Target, plasmid stabilization protein from bacteria: MAYQIEITPTALEALKAPTDRRTRNMIIRRIDALDKEPEKQGKPLRGWLAGFMSIRAAGQRYRVVFRIETDKKLVSVYMVGIRKEGSRRDVYALAARLVQRGLL

Starting nanobody, numbered sequentially along the chain: QVQLQESGGGLVQAGGSLRLSCAASGSIESIIAMGWYRQAPGKEREFVAGIIGPNIKLYADSVKGRFTISRDNAKNTVYLQMNSLKPEDTAVYYCAVVGEGSDPLLNLLKGRPSYWGQGTQVTVSS

Predicted structure:
């Protein structure tokens, strides 16, 4: 049975940011593929993001941060953004700050 | 050409439930996203919930946890299950679809669908 996929308001705002419709659609298609065996597709995150997973999207630059609720057959997408290691605008840095503030 | 037929609206007391349906017919193979909007008296029409492709569901903050969108592909029908209704949910609810060759996420969120339904009234009394 396939997983249902929900995109949280925070992730929705992030998905509006790419100006290129092709990039946005590539990310959406990658998210749509999480309906089958999402636990095997991504990597678990650590630290402040423990309990979240991530996948690559739109080539190597984008990451999708999500959580799996196996009991509900639900994937929730919490953040989408560019991987910029060391930057304040890095997707994992942004997601971690939101978790620290209780906004994820 | 796509025709949308909404049903399931009505009067319900606060805390109650309603299920809206929207059946699509016509050139339905071009539909890639479907959604629900609502418009209360004196307010702008606002996004409520949507489905993109087969699996992706979107909800406005005001309804998340209370409303559930679903799709019956065999009937080309989208549903909105509305639980724990509040007087603030009183509005005309509109079904809408987004066609091929578009930006389905932005078109849904910005209220730019390809086709609109005629709307169904939902009234939640205290």
């Amino acid at each position: 049975m396939a997983y249902q996929i929900e995109i949280t308001p925070t992730a929705l705002e992030a998905l509006k940011a790419p100006t290129d419709r092709r990039t946005r659609n590539m990310i959406i298609r990658r998210i749509d593929a999480l309906d089958k065996e999402p636990e095997k597709q991504g990597k678990p995150l650590r630290g402040w993001l423990a309990g979240f997973m991530s996948i690559r999207a739109a080539g190597q630059r984008y990451r999708v941060v999500f959580r799996i609720e196996t009991d509900k057959k639900l994937v929730s997408v919490y953040m989408v953004g560019i991987r910029k290691e060391g930057s304040r605008r890095d997707v994992y840095a942004l997601a971690a700050r939101l978790v620290q503030r209780g906004l994820l | 050409q796509v025709q949308l037929q909404e049903s399931g609206g009505g009067l319900v007391q606060a805390g109650g439930s309603l299920r809206l349906s929207c059946a699509a017919s016509g050139s339905i193979e071009s539909i890639i996203a479907m959604g629900w909007y609502r418009q209360a008296p004196g307010k702008e029409r606002e996004f409520v919930a949507g489905i993109i492709g087969p699996n992706i569901k979107l909800y406005a903050d005001s309804v998340k946890g209370r409303f559930t969108i679903s799709r019956d592909n065999a009937k080309n029908t989208v549903y909105l299950q509305m639980n724990s209704l509040k007087p603030e949910d009183t509005a005309v609810y509109y079904c809408a679809v987004v066609g091929e060759g578009s930006d389905p996420l932005l078109n849904l969120l910005k209220g730019r669908p390809s086709y609109w339904g005629q709307g169904t009234q939902v009234t939640v009394s205290s």

All structures and effects here were predicted, and none came from measurement.

## Round 1

When introduced into this binder, Ile52→Val had no appreciable effect on predicted binding. This CDR2 residue only grazed the target's Ile28 before and after, so the missing methyl group probably had little to do. The starting design remained the incumbent.

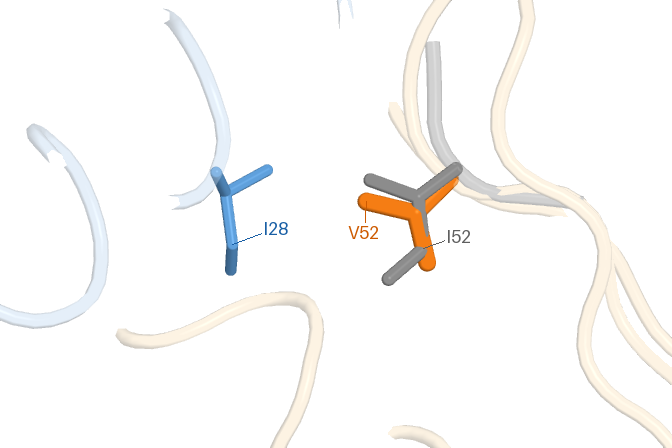
Ile52→Val beside target Ile28, with the old side chain gray, the new one orange and the target's residues blue. The close-ups each come from a single predicted structure, whose polar contacts are dashed; the text counts only contacts that most of the models share.

## Round 2

In the Ile56→Leu/Lys57→Met/Asp103→Ala/Leu109→Tyr variant, predicted recognition was far poorer than in the incumbent. In CDR2, Ile56 had nestled among the target's Ile5, Ile7, Ile28, Ile31 and Asp32, while Lys57 had hydrogen-bonded to target Gln4 and paired its backbone with the Ile5–Ile7 strand. In CDR3, Asp103 had formed a salt bridge with target Arg24, and Leu109 had rested on target Leu12 and Lys16. The variant could not be placed reliably, and no single mutation could be blamed.

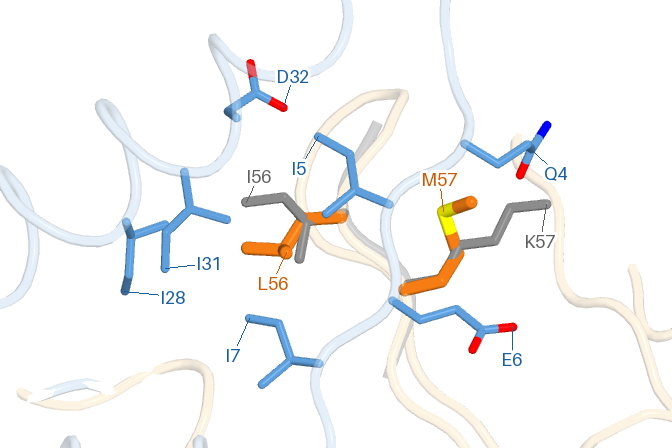
Ile56→Leu/Lys57→Met with target residues including Gln4, Ile5, Ile7 and Ile28.

## Round 3

I'd call Ile52→Leu/Leu106→Lys about neutral for predicted binding. Leu52 reached the target's Ile28 properly. In CDR3, Lys106 kept leucine's packing against target Lys16 and Arg24 but brought a positive charge close to that arginine. Better packing may have offset repulsion, and neither mutation was kept.

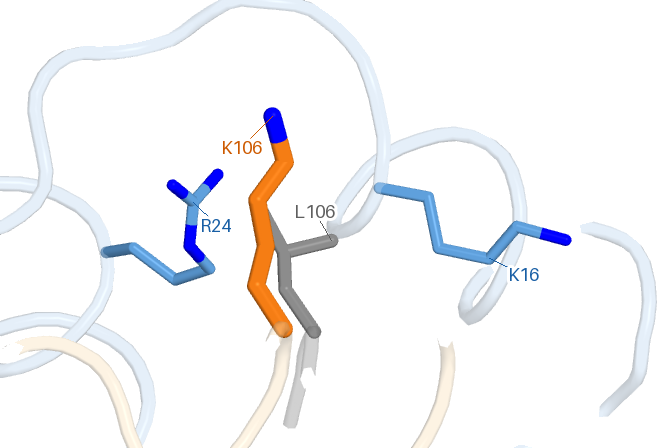
Leu106→Lys beside target Lys16 and Arg24.

## Round 4

Carrying Asn55→Val/Leu105→Arg, the nanobody was predicted to be a much weaker binder than the incumbent, with no credible pose. Asn55 in CDR2 had paired its backbone with target Ile5 and hydrogen-bonded to target Asp32 and Asp35. Leu105 in CDR3 had lain against target Leu15, Arg24 and Ile28. Branching beside the paired backbone could have hurt, as could a positive charge in a greasy patch next to an arginine.

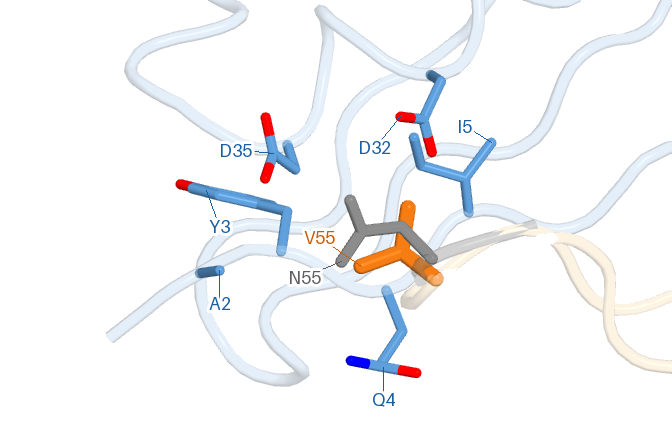
Asn55→Val, laid onto the earlier design's pose, near target Ile5, Asp32 and Asp35.

## Round 5

Per the model, binding after Asn55→Ala moved upward, making this the new incumbent. Alanine gave up the side-chain hydrogen bonds but still paired with target Ile5 and packed on it and Asp35. The backbones of binder residues 55 and 56 now bonded to target Asp32, and that of Ser102 to target Asn25. Binder Lys57, Tyr59 and Asp61 lost contacts with target Ile7, Glu6 and Pro9, respectively. My inference is that a smaller side chain let CDR2 settle against the helix bearing Asp32.

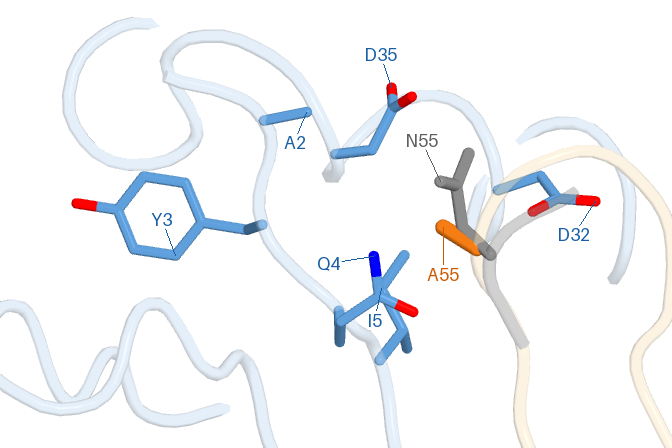
Asn55→Ala near target Ile5, Asp32 and Asp35.

## Round 6

The way I see it, Ile56→Val/Pro104→Leu was a gain for predicted binding, and both mutations were carried forward. Val56 kept its hydrophobic seat except for target Ile28, which binder Ile52 picked up. In CDR3, Pro104 had only brushed target Asn25, whereas Leu104 packed on it and hydrogen-bonded through its backbone. Replacing proline frees a backbone NH, which may have helped, though neither mutation was tried alone.

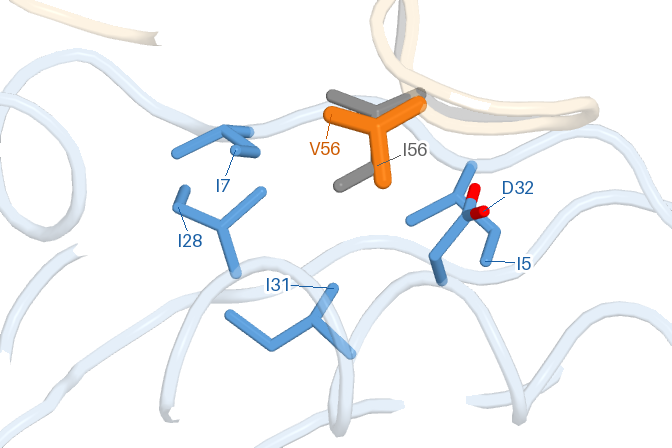
Ile56→Val among target Ile5, Ile7, Ile28, Ile31 and Asp32.

## Round 7

When introduced into this binder, Ile32→Gln/Leu58→Phe/Asp103→Tyr/Leu106→Tyr severely impaired predicted binding and left no dependable pose. Ile32 in CDR1 had hardly met target Arg29, and Leu58 in CDR2 had packed on target Ile7. I suspect the tyrosines more, since they removed the charge partner of target Arg24 and added bulk around it.

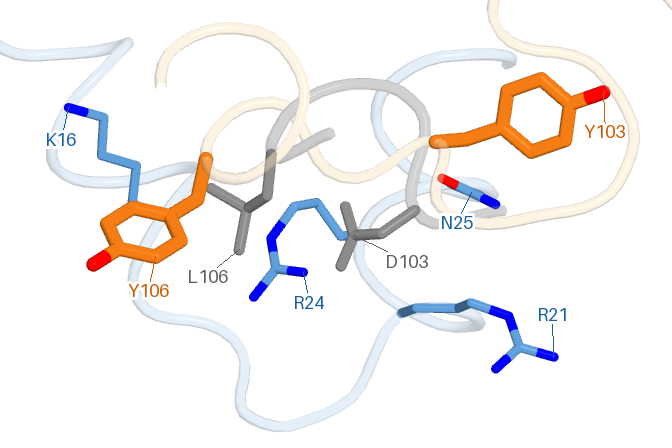
Asp103→Tyr/Leu106→Tyr, laid onto the earlier design's pose, near target Lys16, Arg21, Arg24 and Asn25.

## Round 8

In the Gly53→Leu/Ala55→Asn variant, modelled recognition was much poorer than in the incumbent. Gly53 in CDR2 had skimmed target Asp32, and Leu53 made a backbone hydrogen bond to target Arg29. Asn55 regained its bonds to the target's aspartates but lost backbone pairing with Ile5, while binder Val56 lost its hold on Ile5 and its bond to Asp32. Since alanine had already beaten asparagine, the reversion likely contributed.

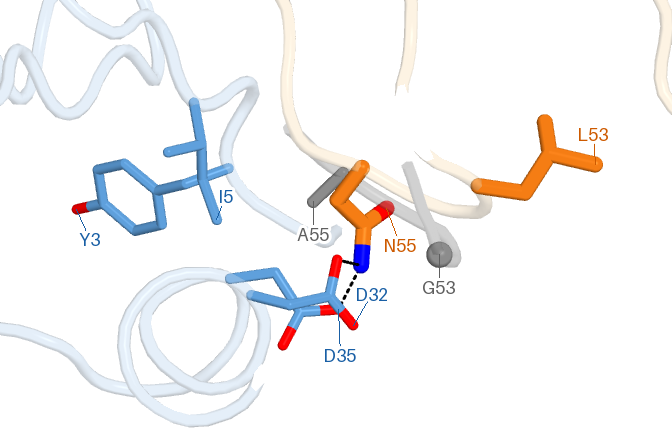
Gly53→Leu/Ala55→Asn near target Tyr3, Ile5, Asp32 and Asp35.

## Round 9

I'd call Ile52→Gln/Val56→Leu/Tyr59→Met/Gly101→Asn a heavy loser for predicted binding. No convincing pose emerged. Glutamine put a polar group where Ile52 had packed on target Ile28, and leucine reshaped the side chain in the hydrophobic groove. Tyr59 in CDR2 had been marginal at target Glu6, while Gly101 in CDR3 had bonded through its backbone to target Arg21. Leu56 had now appeared in two failures, though never alone.

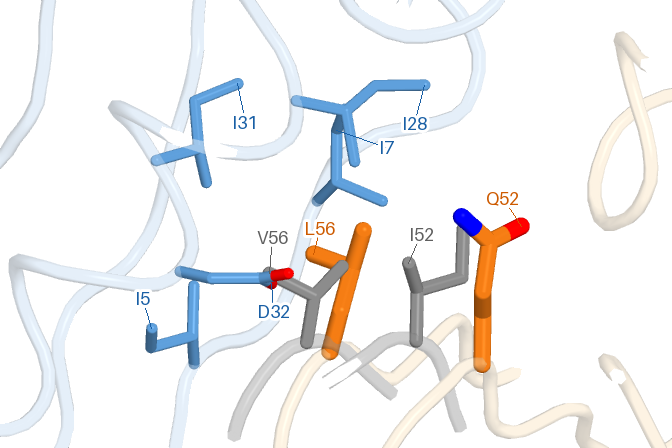
Ile52→Gln/Val56→Leu near target Ile5, Ile7, Ile28 and Ile31.

## Round 10

Carrying Ala55→Thr/Ser102→Pro, the nanobody was expected to bind far more weakly than the incumbent. Thr55 kept backbone pairing with target Ile5 but stopped packing on it, and binder Pro54 and Val56 lost contacts with target Asp32. Pro102 in CDR3 retained the bond to target Asn25 and leaned on Arg21, but binder Gly101 lost its bond to that arginine. Crowding at 55, a stiffened CDR3, or both could have been responsible.

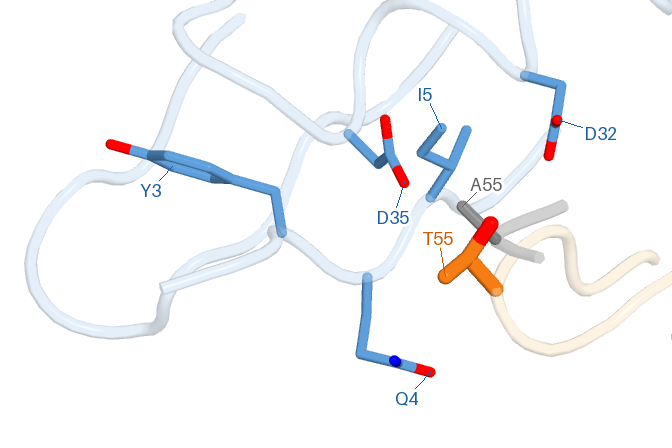
Ala55→Thr near target Ile5, Asp32 and Asp35.

## Round 11

Per the model, binding after Gly53→Leu/Pro54→Arg/Lys57→Thr/Leu58→Phe moved upward, and this CDR2 variant became the incumbent. Leu53 now packed across the target's Ile28, Arg29 and Asp32. Where Pro54 had merely rested on target Asp32, arginine formed salt bridges with Asp32 and Asp35, despite the nearby positive Lys36. Thr57 restored backbone pairing with target Ile7 and added a hydrogen bond to the Ile5 backbone. Phe58 reached target Leu12 instead of Ile7, and the binder's framework Lys64 formed a salt bridge with target Glu6.

Charge matching and better strand pairing, which threonine tends to favor, plausibly helped, but the credit belonged to the set. Leu53 and Phe58 had both appeared in losing variants, so those losses had not ruled them out.

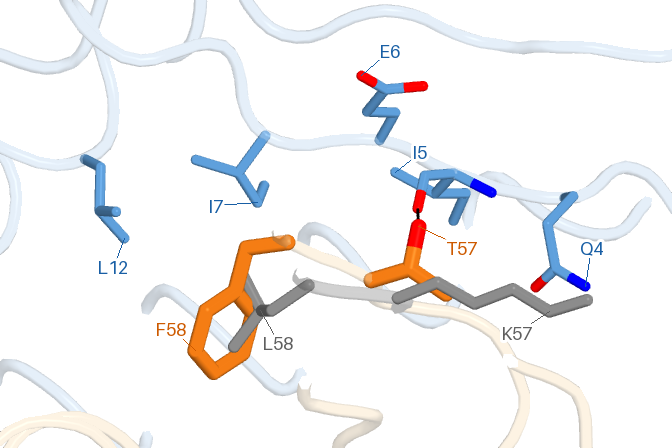
Lys57→Thr/Leu58→Phe beside target Gln4 through Ile7 and Leu12.

## Round 12

The way I see it, Glu100→Ile/Asp103→Gly was a large loss for predicted binding. Glu100 in CDR3 had only grazed target Arg29, and isoleucine found no lasting contact. Gly103 gave up the salt bridge to target Arg24 and the packing on Arg21 and Arg24, while binder Gly101 and Ser102 lost their backbone bonds to the target. Asp103 had probably been anchoring this stretch of loop.

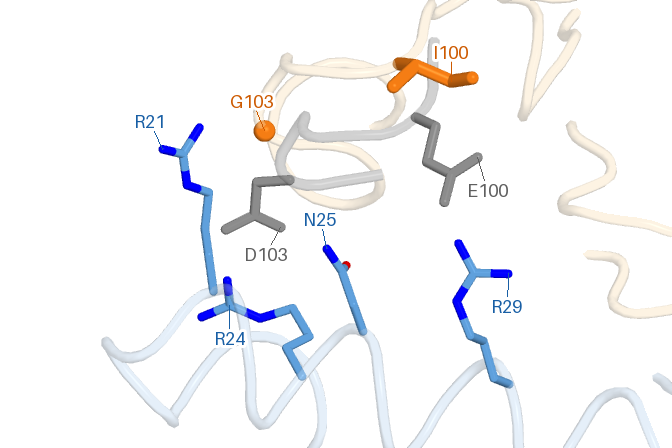
Glu100→Ile/Asp103→Gly near target Arg21, Arg24, Asn25 and Arg29.

## Round 13

When introduced into this binder, Ile52→Leu/Arg54→Asn/Asp103→Glu/Leu106→Pro sharply impaired predicted binding, leaving the pose uncertain. Leu52 had been tolerated earlier. Asparagine, however, could not form Arg54's salt bridges with target Asp32 and Asp35. Opposite target Arg24, glutamate kept the charge but lengthened the reach, and proline constrained the backbone where Leu106 had packed. Any of these could have mattered.

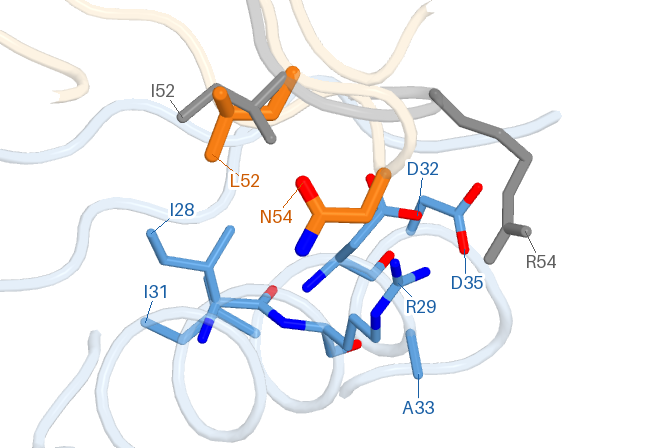
Ile52→Leu/Arg54→Asn, laid onto the earlier design's pose, near target Ile28, Asp32 and Asp35.

## Round 14

In the Ile32→Ala/Ala55→Ser/Ser102→Arg/Asn107→Asp variant, predicted recognition roughly equalled that of the incumbent, which stayed. Ser55 kept alanine's contacts and added a hydrogen bond to target Asp35, suggesting that a small polar group fitted. Arg102 preserved the backbone bond to target Asn25. Binder position 32 lost only a glancing contact, and position 107 in CDR3 never engaged steadily.

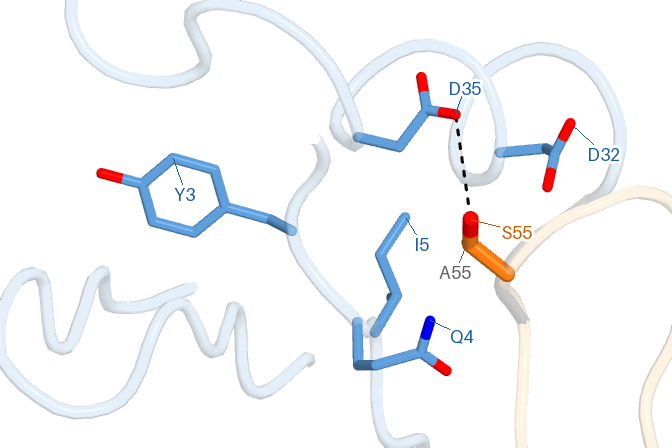
Ala55→Ser near target Ile5, Asp32 and Asp35.

## Round 15

I'd call Ser102→Thr essentially neutral for predicted binding, and it was not kept. The bond to target Asn25 survived, presumably because it used the binder's backbone rather than the side chain.

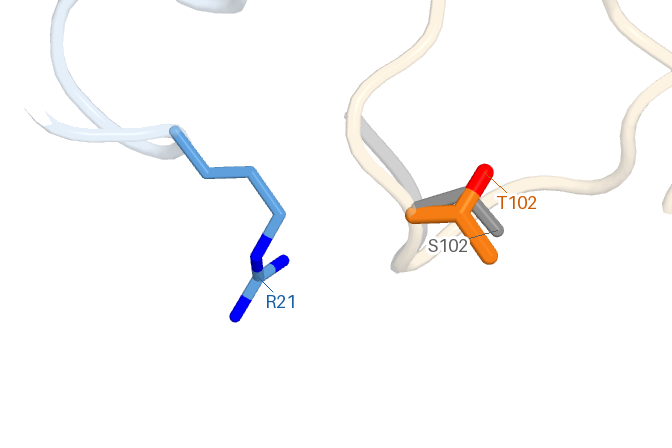
Ser102→Thr beside target Arg21.

## Round 16

Carrying Leu53→Pro/Glu100→Leu, the nanobody was predicted to be a weaker binder than the incumbent. Pro53 kept contact with target Asp32 but no longer covered Ile28 and Arg29, while Leu100 stayed as peripheral as glutamate had been. Neighboring contacts shifted both ways, but lost packing at 53 seemed the likelier cause.

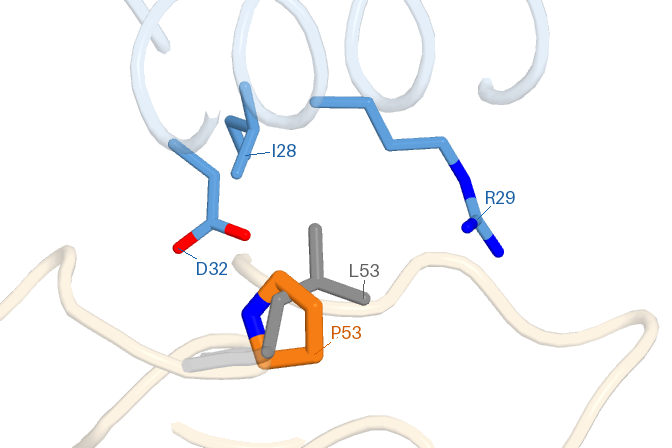
Leu53→Pro beside target Ile28, Arg29 and Asp32.

## The resulting design

The best design came from round 11 and carried Gly53→Leu/Pro54→Arg/Asn55→Ala/Ile56→Val/Lys57→Thr/Leu58→Phe/Pro104→Leu. It was predicted to bind far better than the start, with a confidently modelled interface.

Its sequence: QVQLQESGGGLVQAGGSLRLSCAASGSIESIIAMGWYRQAPGKEREFVAGIILRAVTFYADSVKGRFTISRDNAKNTVYLQMNSLKPEDTAVYYCAVVGEGSDLLLNLLKGRPSYWGQGTQVTVSS

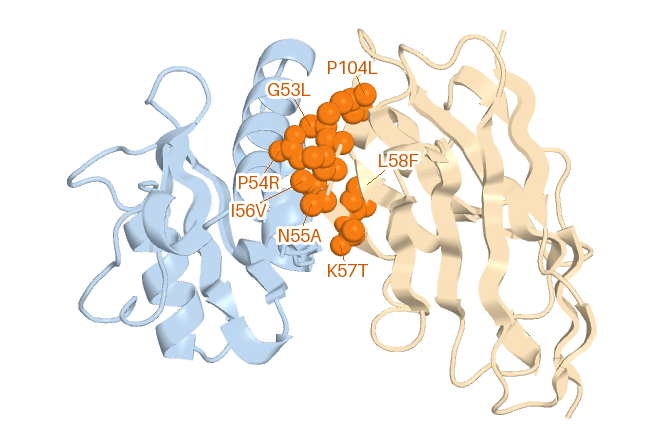
The final complex, with the target pale blue, the binder pale orange and side chains that differ from the start as orange spheres.

## What the target wants

The predictions favor a CDR2 that pairs its backbone with the target's Ile5–Ile7 strand and packs against the neighboring helix. Binder position 55 should be small, alanine or serine, and it is the only position where a lone mutation gave a gain. The favored combination around it has aliphatic residues at 52, 53 and 56 against target Ile28, arginine at 54 facing target Asp32 and Asp35, threonine at 57 along the strand, and phenylalanine at 58 on target Leu12.

In CDR3, they favor Asp103 opposite target Arg24, since every variant replacing it fared far worse, though always alongside other mutations. Leucines suit binder position 104 against target Asn25, and 105 and 109 against target Leu12. Binder position 102 accepts serine, threonine or arginine.

Going mostly by combined mutations, I would avoid larger or branched residues at binder position 55, leucine at 56, proline at 53, 102 or 106, and a positive charge at 105.